Client: What is the target, and where does the binder sit?

Consultant: It is a DUF2694 domain-containing protein from Mycobacteriaceae. The site spans an exposed strand and neighbouring helices, met by a 94-residue minibinder. All structures and outcomes here come from computation, not from experiment.

Client: The target sequence is: MAAQTYIEASRDAALVVEVDPWGAVIRVQLEREVTRSWDAGTLGERIVRLYRLAALRGRCDERERMNEDGADLAPSAAYPSRGEIDEYRRTIDF

The starting binder, our first reference, is: GKITFYLNKEDSEKLIKLFEKFLKAKSEEEKDKIALEILKVLAKSKVSVDDVKDEVTAKMALPKDKNGKTVPGLLIKKKDGKPLAPLIIKAKPV

Predicted starting complex, target first:
């Protein structure tokens, strides 16, 4: 079975970023319209923001798995809570 | 149609370093430079386009703005060299 990945997308899926469980970016996808509508700075920023959201989800899942196995890890900058992820998701307004 | 960039391990590592620099950047000029480097990594990755059966490639290009100034952009081309999508132009033309 393939390892789980984390996918985040802009509205209407005009930009999609996929991250593996270890935080590596494996796929970036965009609609052709993005090439007419977004300049390089905008595209770069939006890729980074979707990447960060996807990567944070992976870190949160990892913390939960370790805690299921007996670790007692509190949320931190490296292992965010679900609430922190939800707050970051609300900043994604594209 | 959708344009998809597939990242291998080496390219993903380059992207992640650029993403981290972007998140720490303090000025729009610095962010624009980093966004252009992100596009350079994508330009070297494997790319596919929905609806296009032929091999496609991405490349950095040097179009000119309305004043004749060279401004970097990313272009997606078919194997025969004909452009498939408009350029993504650097964010801040003069």
């Amino acid at each position: 079975m393939a390892a789980q990945t984390y996918i985040e997308a802009s509205r209407d899926a005009a930009l999609v970023v996929e991250v593996d469980p270890w935080g590596a970016v494996i796929r970036v996808q965009l609609e052709r319209e993005v090439t007419r509508s977004w300049d390089a700075g905008t595209l770069g920023e939006r890729i980074v923001r979707l990447y960060r959201l996807a990567a944070l989800r992976g870190r949160c899942d990892e913390r939960e798995r370790m805690n299921e196995d007996g670790a007692d890890l509190a949320p931190s900058a490296a292992y965010p809570s679900r609430g922190e992820i939800d707050e970051y998701r609300r900043t994604i307004d594209f | 149609g959708k344009i998809t960039f597939y990242l291998n391990k080496e390219d993903s590592e380059k992207l992640i370093k650029l993403f981290e620099k972007f998140l720490k950047a303090k000025s729009e000029e610095e962010k624009d430079k980093i966004a252009l480097e992100i596009l350079k990594v994508l330009a070297k990755s494997k790319v596919s386009v929905d609806d296009v059966k032929d091999e496609v490639t991405a490349k950095m290009a040097l179009p000119k703005d309305k004043n004749g100034k060279t401004v970097p952009g990313l272009l997606i081309k078919k194997k025969d060299g004909k452009p498939l999508a408009p350029l993504i132009i650097k964010a801040k033309p003069v």

Each trial mutates the reference, meaning the best binder so far. Val49, in the binder's second strand, only grazes the target's Arg32. Does Val49 to Ser sacrifice binding strength?

Consultant: No, predicted strength is preserved. Serine makes no lasting contact, while the binder's Ala85 reaches Arg32. The valine probably contributes little.

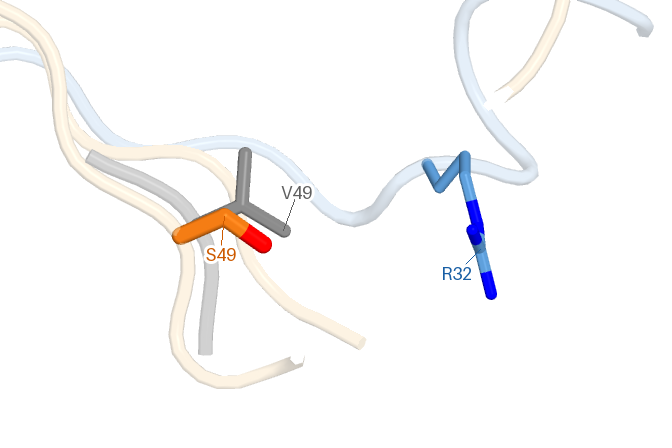
Val49 to Ser near Arg32, with the old side chain gray, the new one orange and target residues blue. These views use one predicted model apiece and draw its polar contacts as dashes; some don't hold up in repeat predictions, and the text doesn't count them.

Client: Leu39, in the binder's second helix, rests against the target's Ala40 and Leu43. Where does Leu39 to Ile stand?

Consultant: Level with the reference in the predictions. Isoleucine keeps both contacts, so this nonpolar patch seems to accept either shape.

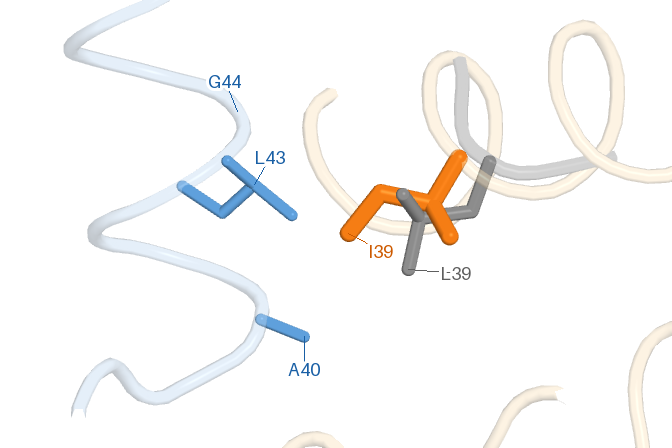
Leu39 to Ile beside the target's Ala40, Leu43 and Gly44.

Client: The binder's loop residue Ile89 shares a backbone hydrogen bond with the target's Ala40. Does Ile89 to Lys leave binding unchanged?

Consultant: Yes, predicted binding is essentially unchanged. Lysine only skims the target's Trp38 to Ala40, but the binder's Pro86 gains a backbone hydrogen bond to the target's Thr35, perhaps compensating.

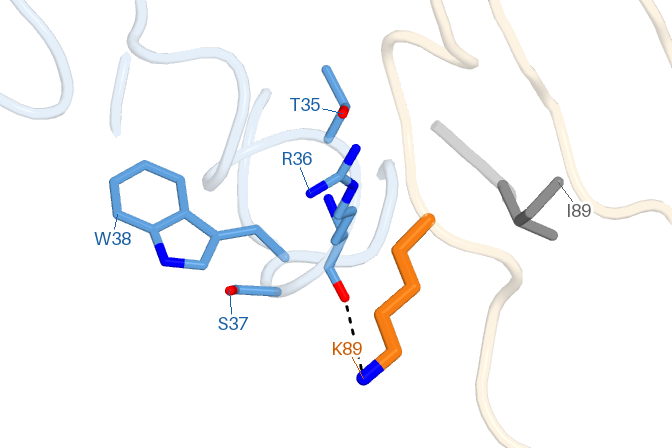
Ile89 to Lys near the target's Thr35 to Trp38, with the old binder laid onto the new pose.

Client: Leu7, in the binder's first strand, touches the target's Val25, Ile26 and Arg27, with a backbone hydrogen bond to Ile26. Would Leu7 to Met loosen the grip?

Consultant: No, the modelled grip stays the same. Methionine loses Arg27 but keeps the rest, probably because it is also nonpolar and similar in size.

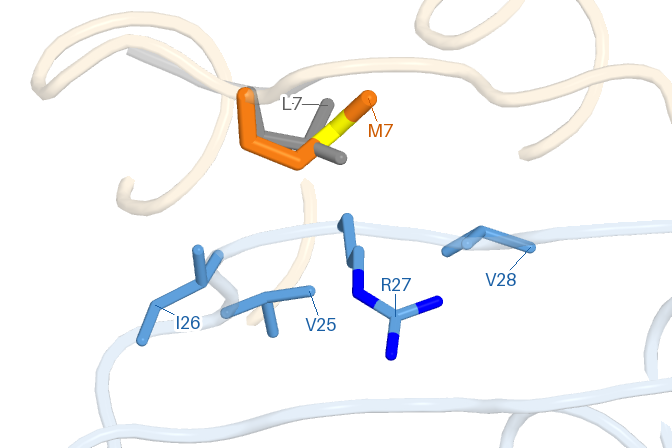
Leu7 to Met beside the target's Val25 to Val28.

Client: On that strand, Lys2 touches the target's Gln29, forms a salt bridge with Glu31 and hydrogen-bonds to the Ala13 backbone. Explain what Lys2 to His does.

Consultant: It leaves predicted binding unchanged. Histidine lies against Gln29 and Glu31 without either polar bond, suggesting those bonds add little.

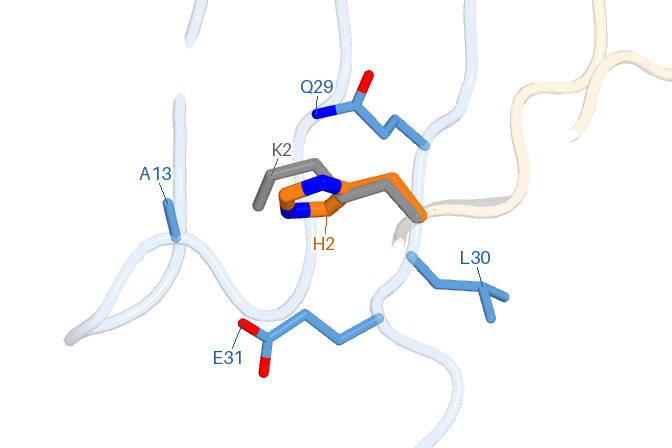
Lys2 to His near the target's Ala13, Gln29 and Glu31.

Client: The binder's terminal Gly1 shares a backbone hydrogen bond with the target's Arg32. Does Gly1 to Gln undermine the reference?

Consultant: No, it is predicted to keep pace. Glutamine adds a further hydrogen bond to Arg32, but water may compete for such a bond at a chain end.

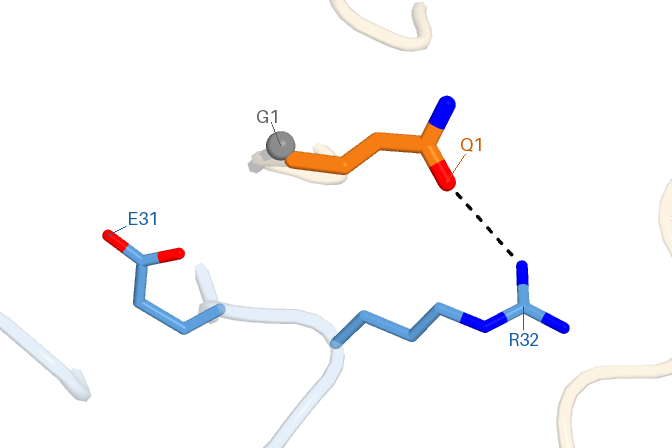
Gly1 to Gln beside the target's Glu31 and Arg32.

Client: The binder's loop residue Leu87 just brushes the target's Thr35. Does Leu87 to Ile sacrifice binding strength?

Consultant: No, predicted strength improves, and this becomes the reference. Isoleucine settles against both Thr35 and the target's Arg32. Branching nearer the backbone may fit this surface better.

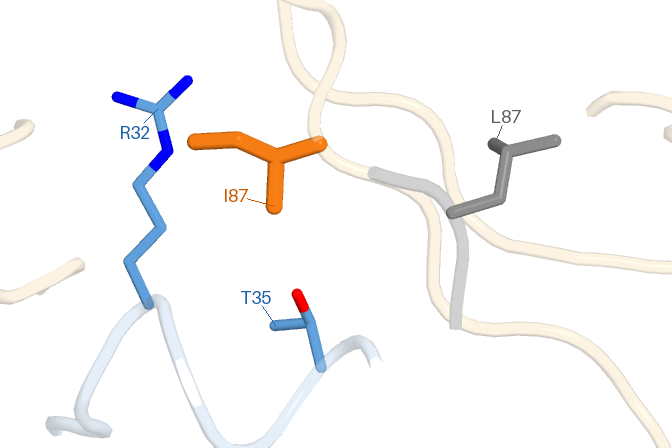
Leu87 to Ile near the target's Arg32 and Thr35, with the old binder laid onto the new pose.

Client: Phe19, in the binder's first helix, contacts the target's Val25, Ile47, Val48 and Tyr51. Where does Phe19 to Tyr stand?

Consultant: Behind the reference in predicted binding. Tyrosine gains a hydrogen bond to the target's Arg52 but leaves Val25 and Ile47. Its hydroxyl probably draws the ring away from that nonpolar patch.

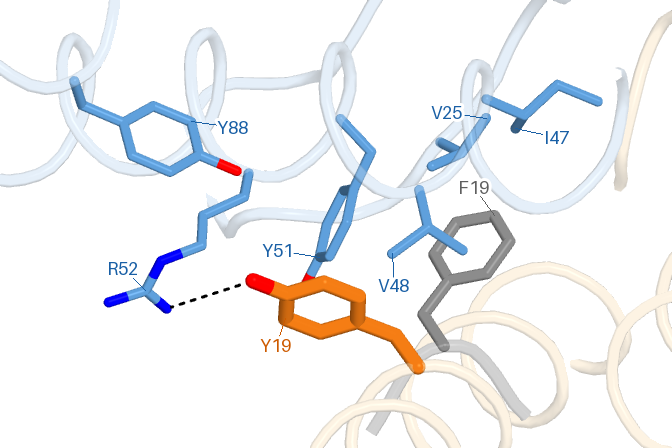
Phe19 to Tyr among the target's Val25, Ile47, Val48, Tyr51 and Arg52.

Client: Ile3, in the binder's first strand, touches the target's Leu30 and Arg32, with a backbone hydrogen bond to Leu30. Does Ile3 to Gln leave binding unchanged?

Consultant: No, predicted binding goes down. Only the backbone bond remains, and the binder's Phe5 loses its side-chain contact with the target's Val28. A polar amide seems a poor substitute for hydrocarbon here.

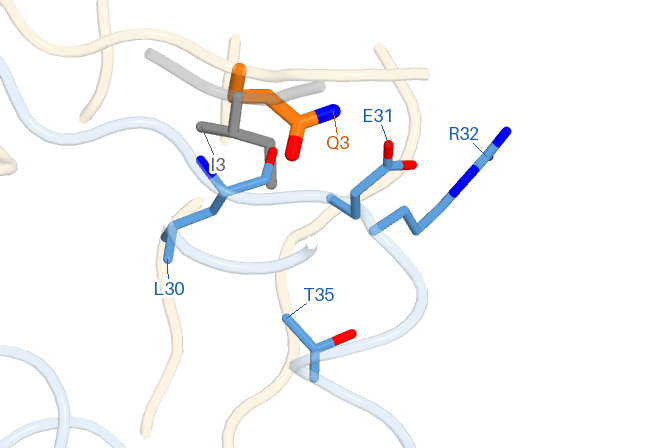
Ile3 to Gln near the target's Leu30, Arg32 and Thr35.

Client: Phe5, on the same strand, lies against the target's Val28 and Leu30, with a backbone hydrogen bond to Val28. Would Phe5 to Leu lose grip?

Consultant: Yes, the modelled grip loosens greatly. The backbone bond survives, but both side-chain contacts vanish, and the binder's Leu7 loses side-chain contact with the target's Val25 and Ile26. Leucine apparently cannot fill the ring's space.

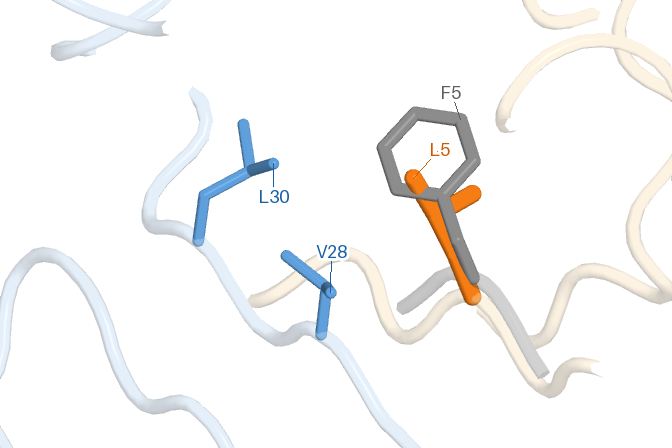
Phe5 to Leu beside the target's Val28 and Leu30.

Client: Back to the binder's Lys2, which reaches the target's Ala13, Gln29 and Glu31. Explain what Lys2 to Ala does.

Consultant: Computed binding stays about the same. Alanine touches only Gln29, so neither length nor charge appears necessary.

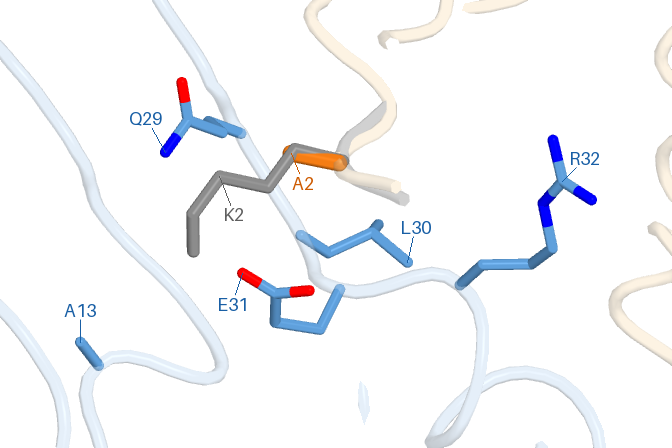
Lys2 to Ala near the target's Ala13, Gln29 and Glu31.

Client: Does Lys2 to Asn, replacing that same salt-bridging lysine, undermine the reference?

Consultant: No, it keeps pace in the predictions. Asparagine also touches only the target's Gln29, consistent with a tolerant position.

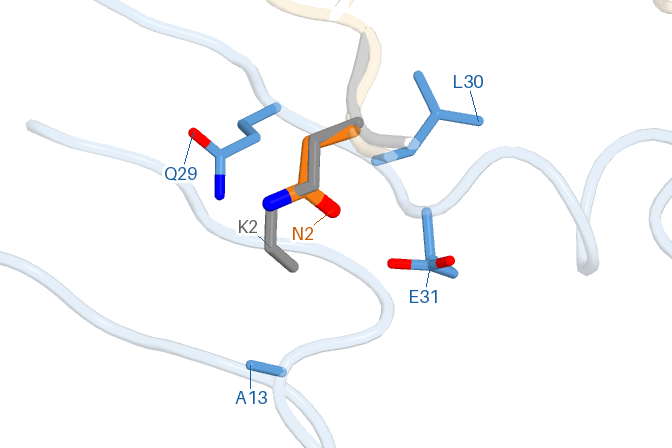
Lys2 to Asn near the target's Ala13, Gln29 and Glu31.

Client: Leu23, in the binder's first helix, leans on the target's Val48 and Arg52. Does Leu23 to Ala sacrifice binding strength?

Consultant: No, strength is expected to hold. Alanine has no lasting contact, while the binder's Ile16 and Phe22 reach the target's Val25 and Gly44, respectively. Leucine's bulk seems dispensable.

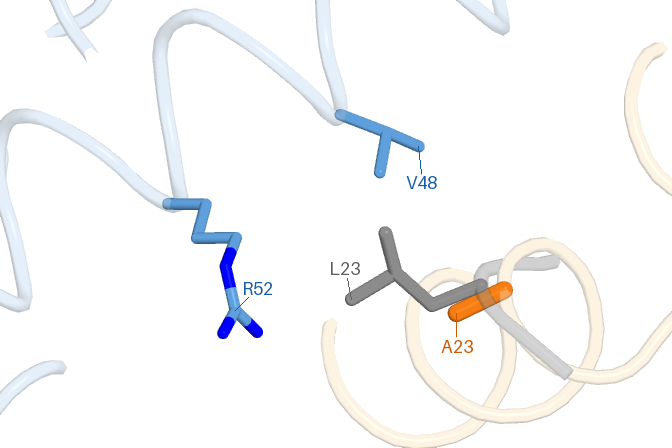
Leu23 to Ala near the target's Val48 and Arg52.

Client: Return to the binder's Phe5, against the target's Val28 and Leu30. Where does Phe5 to Glu stand?

Consultant: Far behind the reference, by prediction. The binder can no longer be placed reliably, so no contacts can be read. Burying a negative charge against nonpolar residues is probably costly.

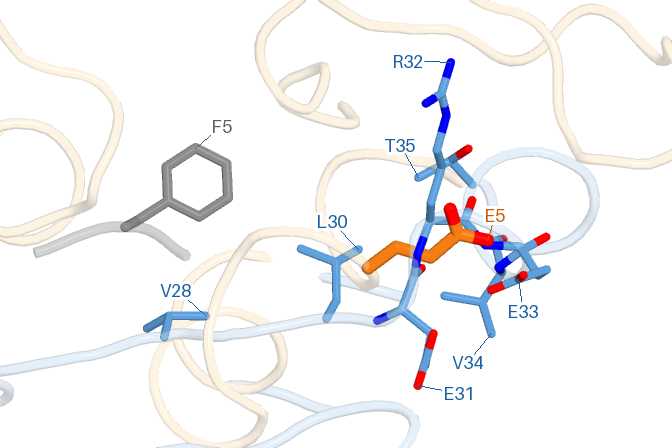
Phe5 to Glu near the target's Val28 and Leu30 to Thr35, with the variant laid onto the earlier design's pose.

Client: Does Phe5 to Lys, over that same pair of target residues, leave binding unchanged?

Consultant: No, predicted binding falls sharply, again without a trustworthy placement. Both charges and leucine fare badly, suggesting a need for a large nonpolar ring.

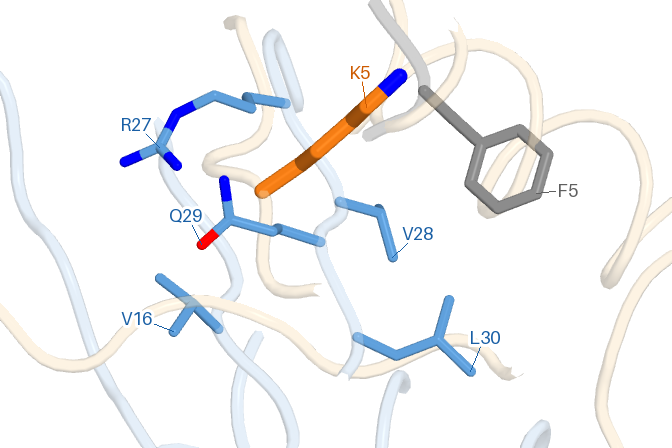
Phe5 to Lys near the target's Val16 and Arg27 to Leu30, with the variant laid onto the earlier design's pose.

Client: The binder's Leu7 covers the target's Val25 to Arg27. Would Leu7 to Lys lose grip?

Consultant: Yes, the predicted grip loosens greatly, and the binder's placement becomes uncertain. Since methionine is tolerated, the likely problem is a positive charge beside nonpolar residues and Arg27.

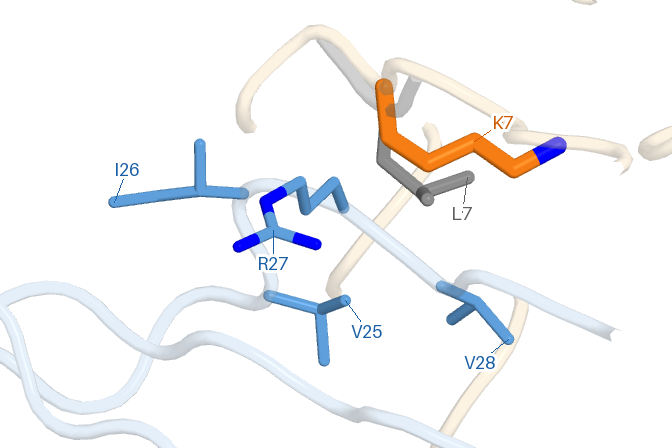
Leu7 to Lys near the target's Val25 to Val28.

Client: Leu42, in the binder's second helix, lightly contacts the target's Val28 and Ile47. Explain what Leu42 to Tyr does.

Consultant: It severely impairs predicted binding. Tyrosine only grazes Ile47, and the binder's Ile3, Phe5 and Leu7 each lose a contact. The bulkier ring may crowd that strand.

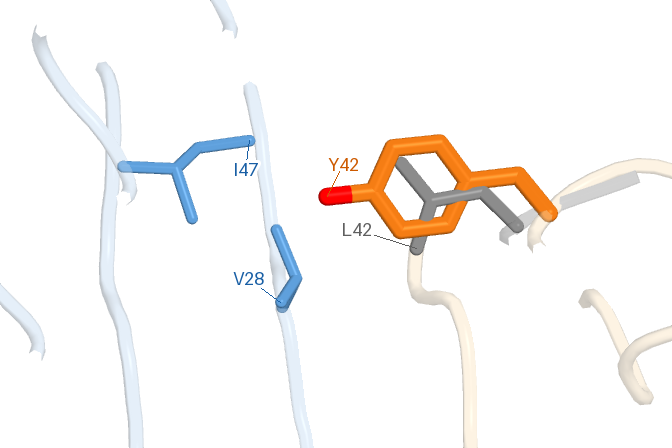
Leu42 to Tyr near the target's Val28 and Ile47.

Client: Consider again the binder's Leu23, against the target's Val48 and Arg52. Does Leu23 to Glu undermine the reference?

Consultant: No, it is predicted to build on it, and becomes the reference. Glutamate keeps Val48 and forms a salt bridge with Arg52. That pairing probably adds what leucine and alanine cannot, although the binder's Ile3 and Phe19 each give up a contact.

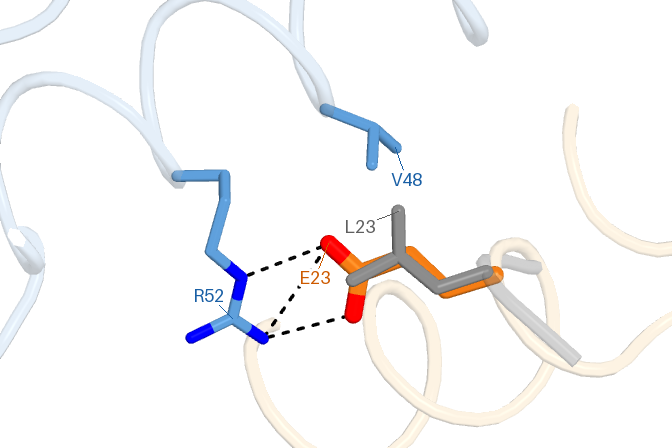
Leu23 to Glu beside the target's Val48 and Arg52.

Client: Thr57, in the binder's third strand, has no lasting target contact. Does Thr57 to Ser sacrifice binding strength?

Consultant: No, predicted strength is preserved. Serine also stays clear of the target, so little effect is expected.

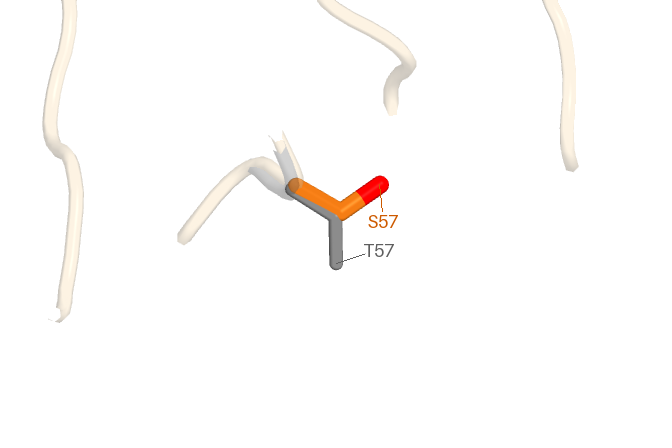
Thr57 to Ser, with no target residue close enough to be drawn.

Client: Which design is best overall?

Consultant: The one carrying Leu87 to Ile and Leu23 to Glu. It is predicted to bind better than the start, with a confidently modelled interface.

Its sequence is: GKITFYLNKEDSEKLIKLFEKFEKAKSEEEKDKIALEILKVLAKSKVSVDDVKDEVTAKMALPKDKNGKTVPGLLIKKKDGKPLAPIIIKAKPV

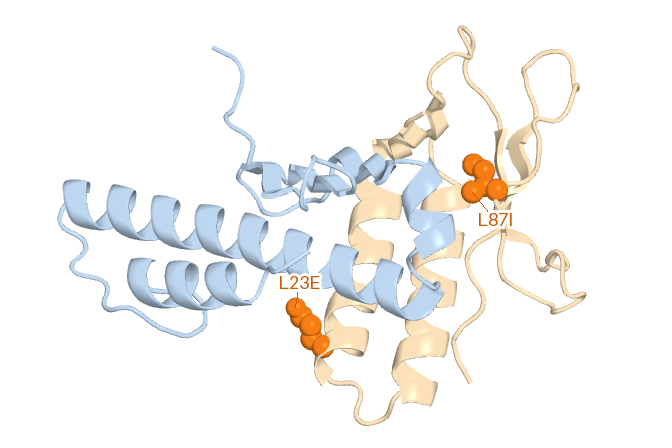
The final complex, with the target pale blue, the binder pale orange and the side chains changed from the start as orange spheres.

Client: What does this target want from a binder?

Consultant: The predictions favor a strand paired with the target's Ile26 to Leu30 and carrying nonpolar side chains: isoleucine at binder position 3, phenylalanine at 5, and leucine or methionine at 7. They also favor Phe19 against the target's Ile47, Val48 and Tyr51, Glu23 opposite its Arg52, and Ile87 against its Arg32 and Thr35. Binder positions 1, 2, 39, 49, 57 and 89 tolerate the substitutions tried.

They disfavor glutamine at 3, leucine or either charge at 5, lysine at 7, and tyrosine at 19 or 42. An added polar bond looks most useful where it leaves the main nonpolar contacts in place.